# Substitutions in a minibinder against a Fusarium chromo domain-containing protein

The target is a chromo domain-containing protein from the Fusarium incarnatum-equiseti species complex.

Target sequence: MPTPSAAATAKALTDASEREITSHHVSQEFRAVIFTAEYTTSTGKKITEIPEKNLQEIDEPLVLAYWKQKGGRATTGLGKDGILKVLDEMKRYWVVQWVGYPADEDGVTCETKDVVARKCPEAIIKWRNSLSREQLYMVQDFSIGIGGMGGIPGWALELPTIDEDDLTEAEEENLGIF

Starting binder sequence: MTYIEKLMKILNDPVLKDQFMEMAINFLDNFRAEKGVKSIPLEDYNELMKAAFFSFLEYLKSQ

Here is the predicted structure of the unmutated complex.
């Protein structure tokens, strides 16, 4: 039987009604986790091997649940080796999520642009292609990015909701003095 | 005005946004230099961005 291409496999998994990770192994050649996955199509159950990055792009909760069940990813001997995606842009920096990790303090770092351009230039292209016209206008090396929700940066969601200092309210009026 | 409302006002003004971005970049650059690291963990990135924001608000008060 001919081996399906990686793109064909990813498409089949994307379209599947059910997915399950049954096992994994580490590819030392690619420094990557390879999953054995079962998935259900209209023609029945199928089994395939798929790189962790590609499966995480399709079904992130499945990958993260697998590692939670295994007690973490540490037994692989791998760390932050592959970039999953860019979450935000900041002039000379990219905020990135690493393959095998969640989009939180365990799996997100701010990296210099040369690191991302070297490791995963396609993540930059995908980020730029994901921007709306308004965001694209704002992104050109001066974007703070939208790592949060509703146009609010993720780090800003931790800010206090109300400035409780009366002096600060007077200072807010000064924002527009000129 | 809430802090988030102040931030969005800054980000929607091209001049203020550029000034804030310059301050934020300096905070990130200084962190890397002081710690001798290339990669900034998310927790530190978030704290640095918040510190830059409050520092920028203090800068605006002095104008």
């Amino acid at each position: 039987m001919p081996t399906p291409s990686a793109a064909a496999t990813a498409k089949a998994l994307t379209d599947a009604s059910e997915r399950e990770i049954t096992s994994h192994h580490v590819s030392q050649e690619f420094r990557a986790v390879i999953f054995t996955a079962e998935y259900t199509t209209s023609t029945g159950k199928k089994i395939t091997e798929i790189p962790e990055k590609n499966l995480q792009e399709i079904d992130e909760p499945l990958v993260l649940a697998y590692w939670k069940q295994k007690g973490g990813r540490a037994t692989t001997g791998l760390g932050k080796d592959g970039i999953l995606k860019v979450l935000d842009e900041m002039k000379r920096y990219w905020v990135v999520q690493w393959v095998g990790y969640p989009a939180d303090e365990d799996g997100v770092t701010c990296e210099t642009k040369d690191v991302v351009a070297r490791k995963c230039p396609e993540a930059i292209i995908k980020w730029r292609n994901s921007l709306s016209r308004e965001q694209l206008y704002m992104v050109q090396d001066f974007s703070i990015g939208i790592g949060g929700m509703g146009g609010i940066p993720g780090w800003a969601l931790e800010l206090p909701t109300i400035d409780e200092d009366d002096l600060t309210e007077a200072e807010e009026e000064n924002l527009g003095i000129f | 005005m809430t802090y988030i409302e102040k931030l969005m006002k800054i980000l929607n003004d091209p001049v203020l946004k550029d000034q804030f971005m310059e301050m934020a970049i300096n905070f990130l650059d200084n962190f890397r230099a002081e710690k001798g690291v290339k990669s900034i963990p998310l927790e530190d990135y978030n704290e640095l961005m918040k510190a830059a924001f409050f520092s920028f608000l203090e800068y605006l008060k002095s104008q």

All structures and binding effects described here are computed, not measured.

## Step 1: N26D

Upon N26D, the complex is predicted to form less readily than with the starting design, which remains the parent. Neither asparagine nor aspartate at this helix 2 position makes a steady contact with the target. Binder K17 gains a salt bridge to target D141, but the contacts do not explain the decline.

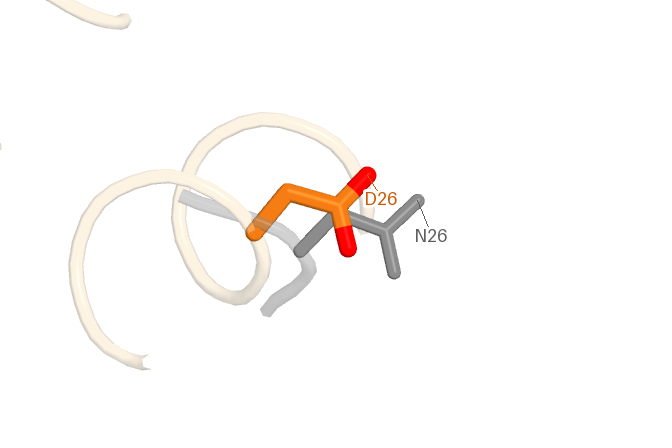
N26D, with the old side chain gray and the new one orange; target residues, blue in these close-ups, are too distant to appear. The close-ups each come from a single predicted structure, whose polar contacts are dashed; the text goes by what most predictions agree on, which may be fewer bonds.

## Step 2: K50I

In the K50I variant, predicted recognition of the target is poorer than in the parent, which is retained. K50, in helix 3, lies against target W155 and L159 and forms a salt bridge with E158. Isoleucine keeps the nonpolar contacts but cannot pair with the acid, a likely cause of the decline. Elsewhere, binder I25 loses contact with target M90 and Y93, and binder E47 no longer sits near the like charge of E158.

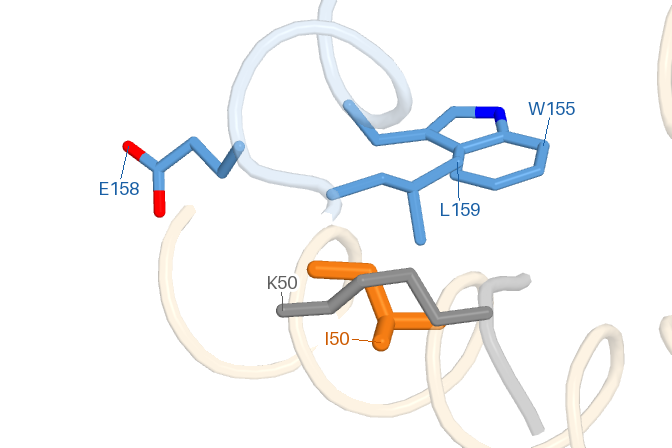
K50I with target W155, E158 and L159.

## Step 3: K38Q

Modelled binding after K38Q is better than that of the parent, and this variant becomes the new parent. In the loop between helices 2 and 3, lysine only grazes target C110 and T112. Glutamine grazes these and E111. It removes a positive charge while remaining able to hydrogen bond, but such faint contacts leave the gain unexplained.

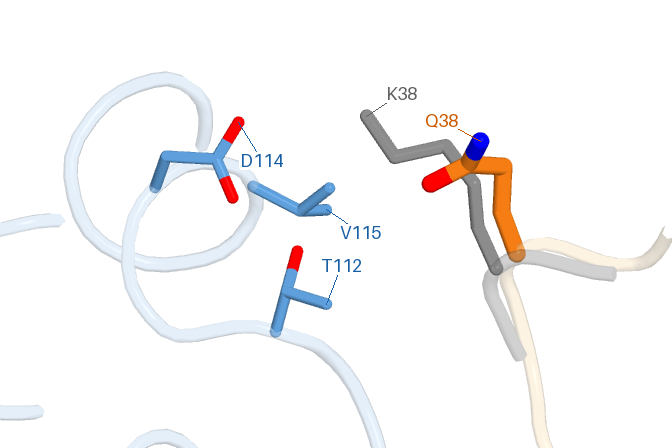
K38Q with target T112, D114 and V115.

## Step 4: Y3N+I25E+L28M

Predicted binding with Y3N+I25E+L28M improves greatly, and all three substitutions are carried forward. In helix 1, Y3 rests on target L159, P160 and I162, whereas N3 keeps the L159 contact and hydrogen bonds to the P160 backbone.

In helix 2, the parent's I25 touches only target K91. E25 packs against M90, K91 and Y93 and hydrogen bonds to the backbone of K91 and R92, which isoleucine's side chain cannot do. L28 contacts target Y93, while the longer, flexible M28 also reaches M90 and C110.

Nearby, binder M21 gains contact with target K91, and binder E22 and N26 engage target R92 through a salt bridge and a hydrogen bond, respectively. Binder Y45 loses target V95. A closer fit of helix 2 plausibly contributes, but no substitution can be credited alone.

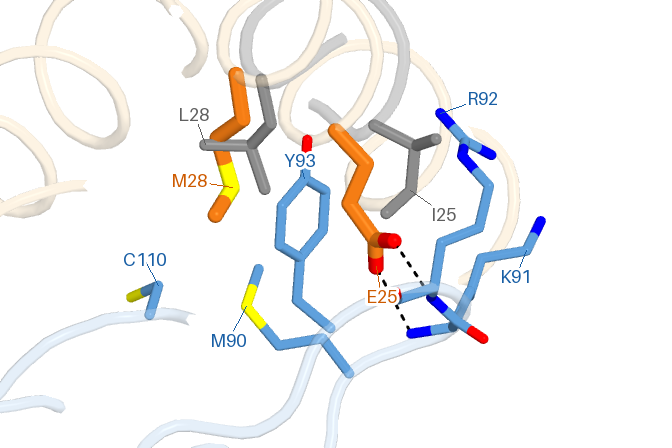
I25E+L28M with target M90, K91, R92, Y93 and C110.

## Step 5: Y45M+L57R+L60S

With Y45M+L57R+L60S in place, the target is predicted to be engaged about as well as by the parent, which stays. All three positions lie in helix 3. M45 keeps tyrosine's contacts with target M90 and C110 but loses W155. R57 forms a salt bridge with target D163, where leucine only brushed E171. The small S60 gives up leucine's contacts with target E171, N174 and L175.

Binder N3 and I4 gain contacts, while binder M1, K6 and I10 lose some. These gains and losses may cancel.

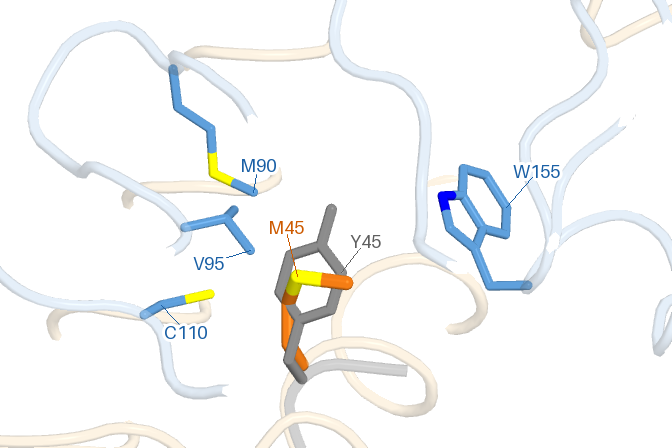
Y45M with target M90, V95, C110 and W155.

## Step 6: N26D

Once N26D is made in the current parent, binding is expected to stay about level, and the substitution is not kept. N26 now hydrogen bonds to target R92, and aspartate turns this into a salt bridge. Having a partner may be why the acid is tolerated here, unlike in step 1.

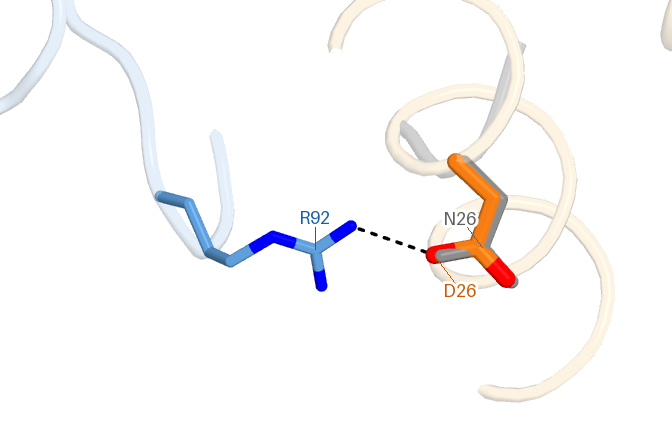
N26D with target R92.

## Step 7: K6M

Upon K6M, the modelled complex forms about as readily, so the parent is unchanged. In helix 1, K6 lies against target E164 and L167, whereas methionine contacts I162, L167 and L175. A nonpolar side chain suits these neighbors, but lysine's long aliphatic stem may already serve adequately.

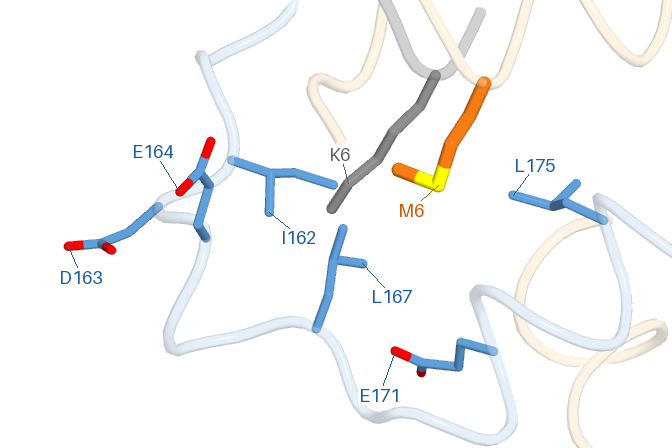
K6M with target I162, D163, E164, L167, E171 and L175.

## Step 8: L7I+R32Y+F54L

In the L7I+R32Y+F54L variant, computed recognition of the target is poorer than in the parent, and the set is dropped. In helix 1, the beta-branched I7 keeps target W155 but exchanges P153 for A156. In helix 2, R32 packs against and hydrogen bonds to target Y93, whereas Y32 rests on T112. In helix 3, the smaller L54 loses phenylalanine's contacts with target L159 and P160.

Binder Q38, which in this parent hydrogen bonds to target T112 and touches V115, loses those interactions. At target K91, binder M21 loses contact and binder D18 gains a hydrogen bond. Lost packing is a plausible cause, though it cannot be assigned to one substitution.

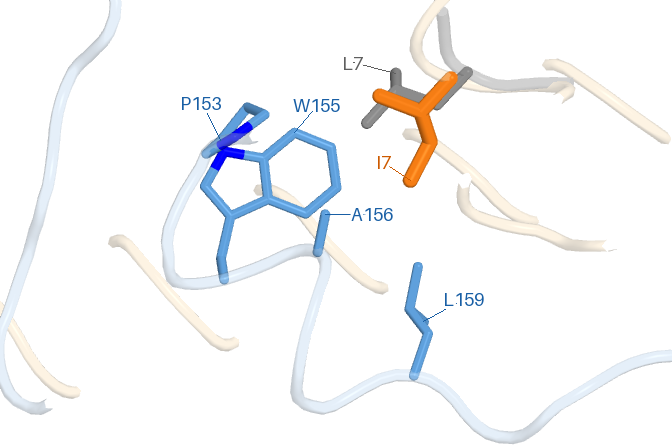
L7I with target P153, W155, A156 and L159.

## Step 9: N3L

Predicted binding after N3L is on par with that of the parent, which is retained. Leucine gives up the contact with target L159 and the hydrogen bond to the P160 backbone, lying against P160 and E164 instead. Binder M1, K6 and I10 also lose contacts. Asparagine's hydrogen bond therefore appears dispensable.

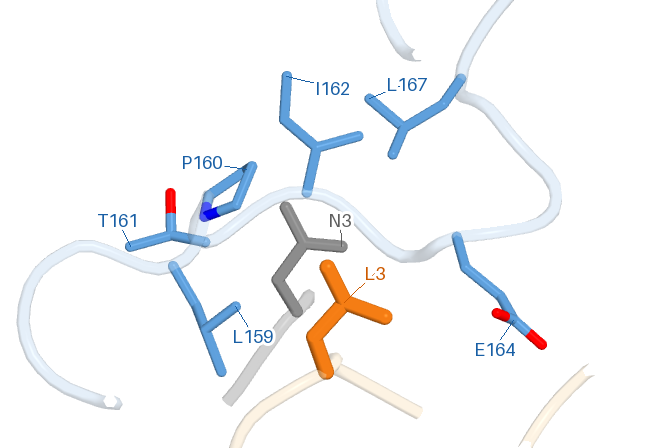
N3L with target L159, P160, T161, I162, E164 and L167.

## Step 10: L16M+E43D+L60Q

Modelled binding with L16M+E43D+L60Q holds, and the parent stays. M16, in helix 2, loses leucine's contact with target L175. In helix 3, D43 sits near the like charge of target E105, which E43 hardly touched, and Q60 loses the contacts with target E171, N174 and L175.

Binder K6 gains a salt bridge to target D166, binder E58 approaches the like charge of D165, and M1, K6 and I10 again lose packing. As in step 5, the target's C-terminal stretch seems to contribute little.

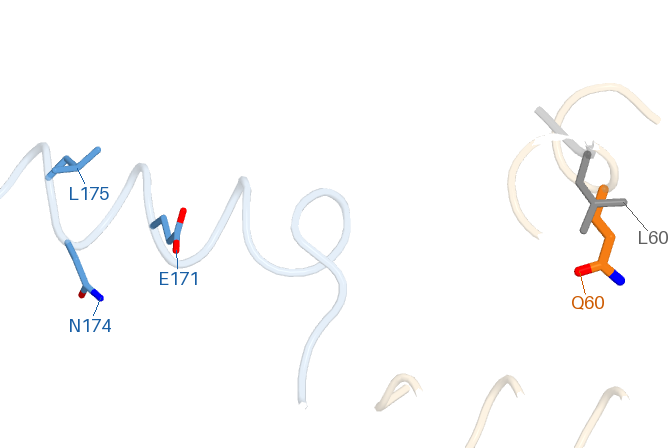
L60Q with target E171, N174 and L175.

## Step 11: T2D+E25D+N26D

With T2D+E25D+N26D in place, the target is expected to be engaged about as well as by the parent, and none is adopted. Position 2, in the N-terminal loop, has no steady target contact before or after. D25 preserves glutamate's packing and its hydrogen bonds to the backbone of target K91 and R92. Both D25 and D26 form salt bridges with R92.

Binder M28 loses target C110, binder I10 and L16 lose L175, and binder Y45 regains V95. Extra acids may add little because binder E22 and D29 already pair with R92.

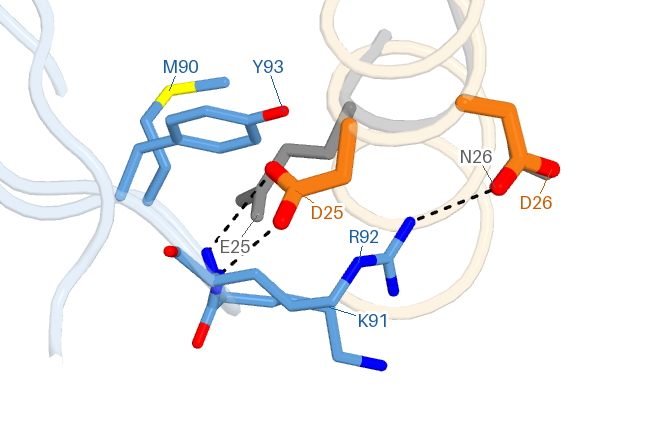
E25D+N26D with target M90, K91, R92 and Y93.

## Step 12: N3T+E47D+F53L

Once N3T+E47D+F53L is introduced, binding is expected to stay roughly level, leaving the parent in place. T3 keeps target L159 but loses the hydrogen bond to P160. In helix 3, the shorter D47 withdraws from the like charge of target E158, and L53 maintains phenylalanine's contacts with W155 and L159. Binder K61 loses target T168. Position 53 seems not to require an aromatic ring.

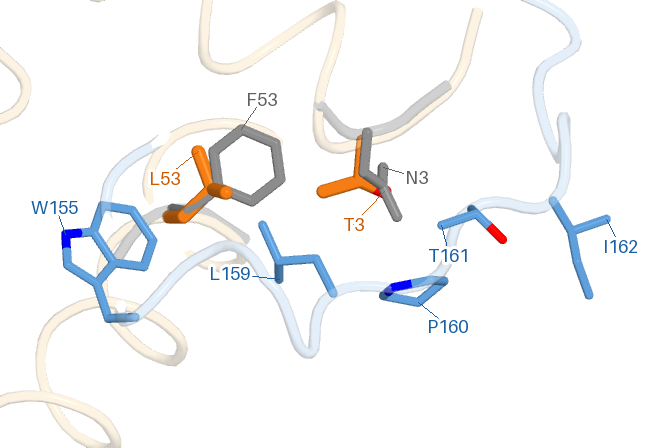
N3T+F53L with target W155, L159, P160, T161 and I162.

## Step 13: L42F

Upon L42F, the complex is predicted to form about as readily, and the parent is kept. At the start of helix 3, phenylalanine retains contact with target E105 and V108 and trades D104 for I146. The backbone-to-backbone hydrogen bond with V108 persists, which may explain why either side chain serves.

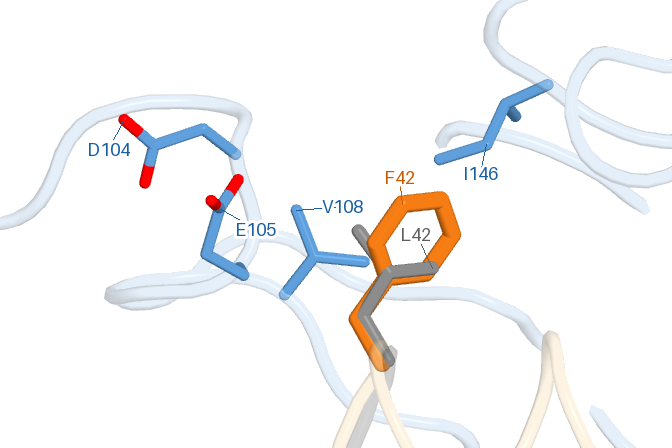
L42F with target D104, E105, V108 and I146.

## Step 14: E25D+R32K+Q38E

In the E25D+R32K+Q38E variant, predicted recognition roughly equals that of the parent, which stays. D25 again keeps the backbone hydrogen bonds and adds a salt bridge to target R92. K32 still lies against target Y93 but lacks arginine's hydrogen bond. E38 loses target T112 and V115 and only skims E111.

Binder M28, I40 and Y45 lose target C110, Y93 and W155, respectively, while Y45 gains V95. The lost hydrogen bonds are either minor or offset by the new salt bridge.

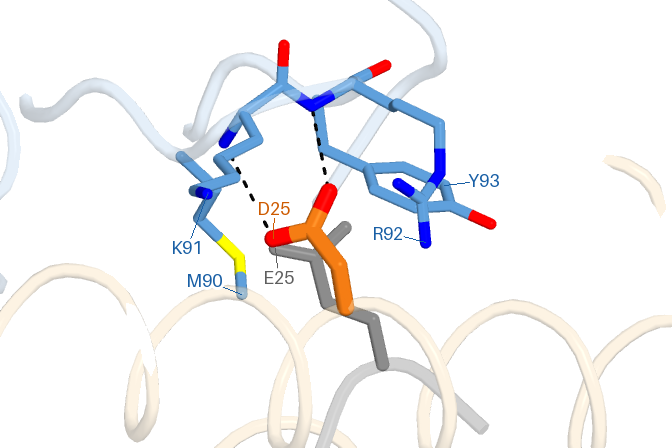
E25D with target M90, K91, R92 and Y93.

## Step 15: M21S+E22L+D29K

Computed binding after M21S+E22L+D29K is far worse than that of the parent, and the set is discarded. All three positions lie in helix 2. S21 loses methionine's packing against target M90 and K91. L22 cannot form glutamate's salt bridges with K91 and R92. K29 gives up aspartate's salt bridge to R92 and hydrogen bonds to Y93, which it now scarcely reaches.

Binder N26 also loses target R92, and binder I40 loses Y93. Removing acids and adding a positive charge beside this basic loop probably contributes, although the lost methionine may matter too.

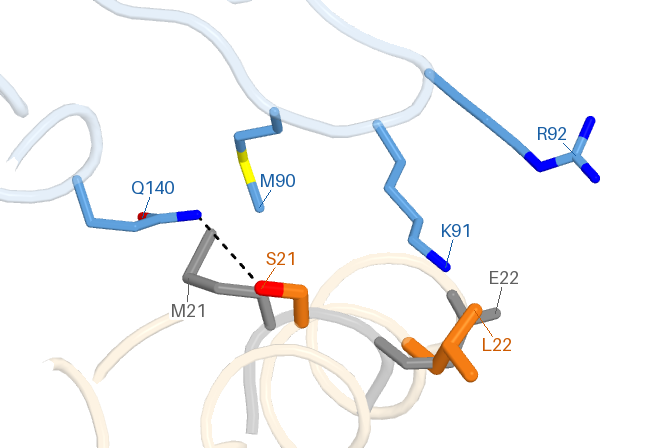
M21S+E22L with target M90, K91, R92 and Q140.

## The final design and what the target favors

The best design carries Y3N+I25E+L28M+K38Q. It is predicted to bind far better than the starting design, with a confidently modelled interface.

Final binder sequence: MTNIEKLMKILNDPVLKDQFMEMAENFMDNFRAEKGVQSIPLEDYNELMKAAFFSFLEYLKSQ

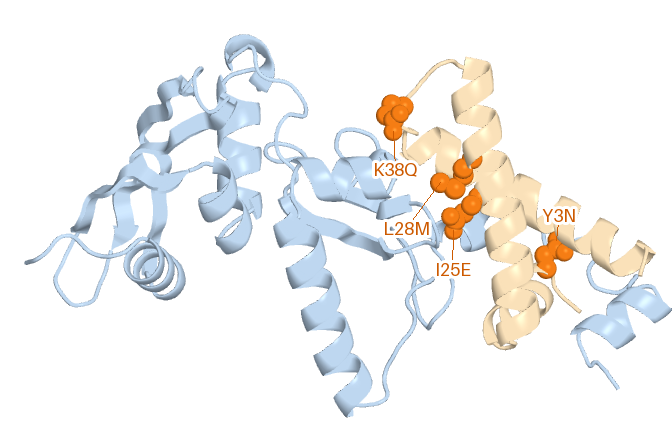
The final complex, with the target pale blue, the binder pale orange and side chains that differ from the start as orange spheres.

The predictions favor an acidic face on binder helix 2 against target K91, R92 and Y93. This means acids at 22 and 29, and glutamate or aspartate at 25 to hydrogen bond with the target backbone. Methionines at 21 and 28 supply packing around target M90. The support for these choices comes from grouped substitutions.

Around target P153, W155, L159 and P160, the models favor bulky nonpolar side chains, as in binder L7, F20, M49, F53 and F54. Leucine is tolerated at 53, and positions 20 and 49 are untested. Lysine at 50 both packs here and pairs with target E158. Binder I40 and L42 form backbone hydrogen bonds with target C110 and V108, and glutamine is preferred over lysine at 38.

Positions 3, 6, 16 and 60 appear permissive, and further acids near target R92 bring no predicted gain. The predictions argue against replacing binder K50 with isoleucine, combining L7I+R32Y+F54L and, most strongly, stripping helix 2 of both its packing and its acidic partners for target K91 and R92.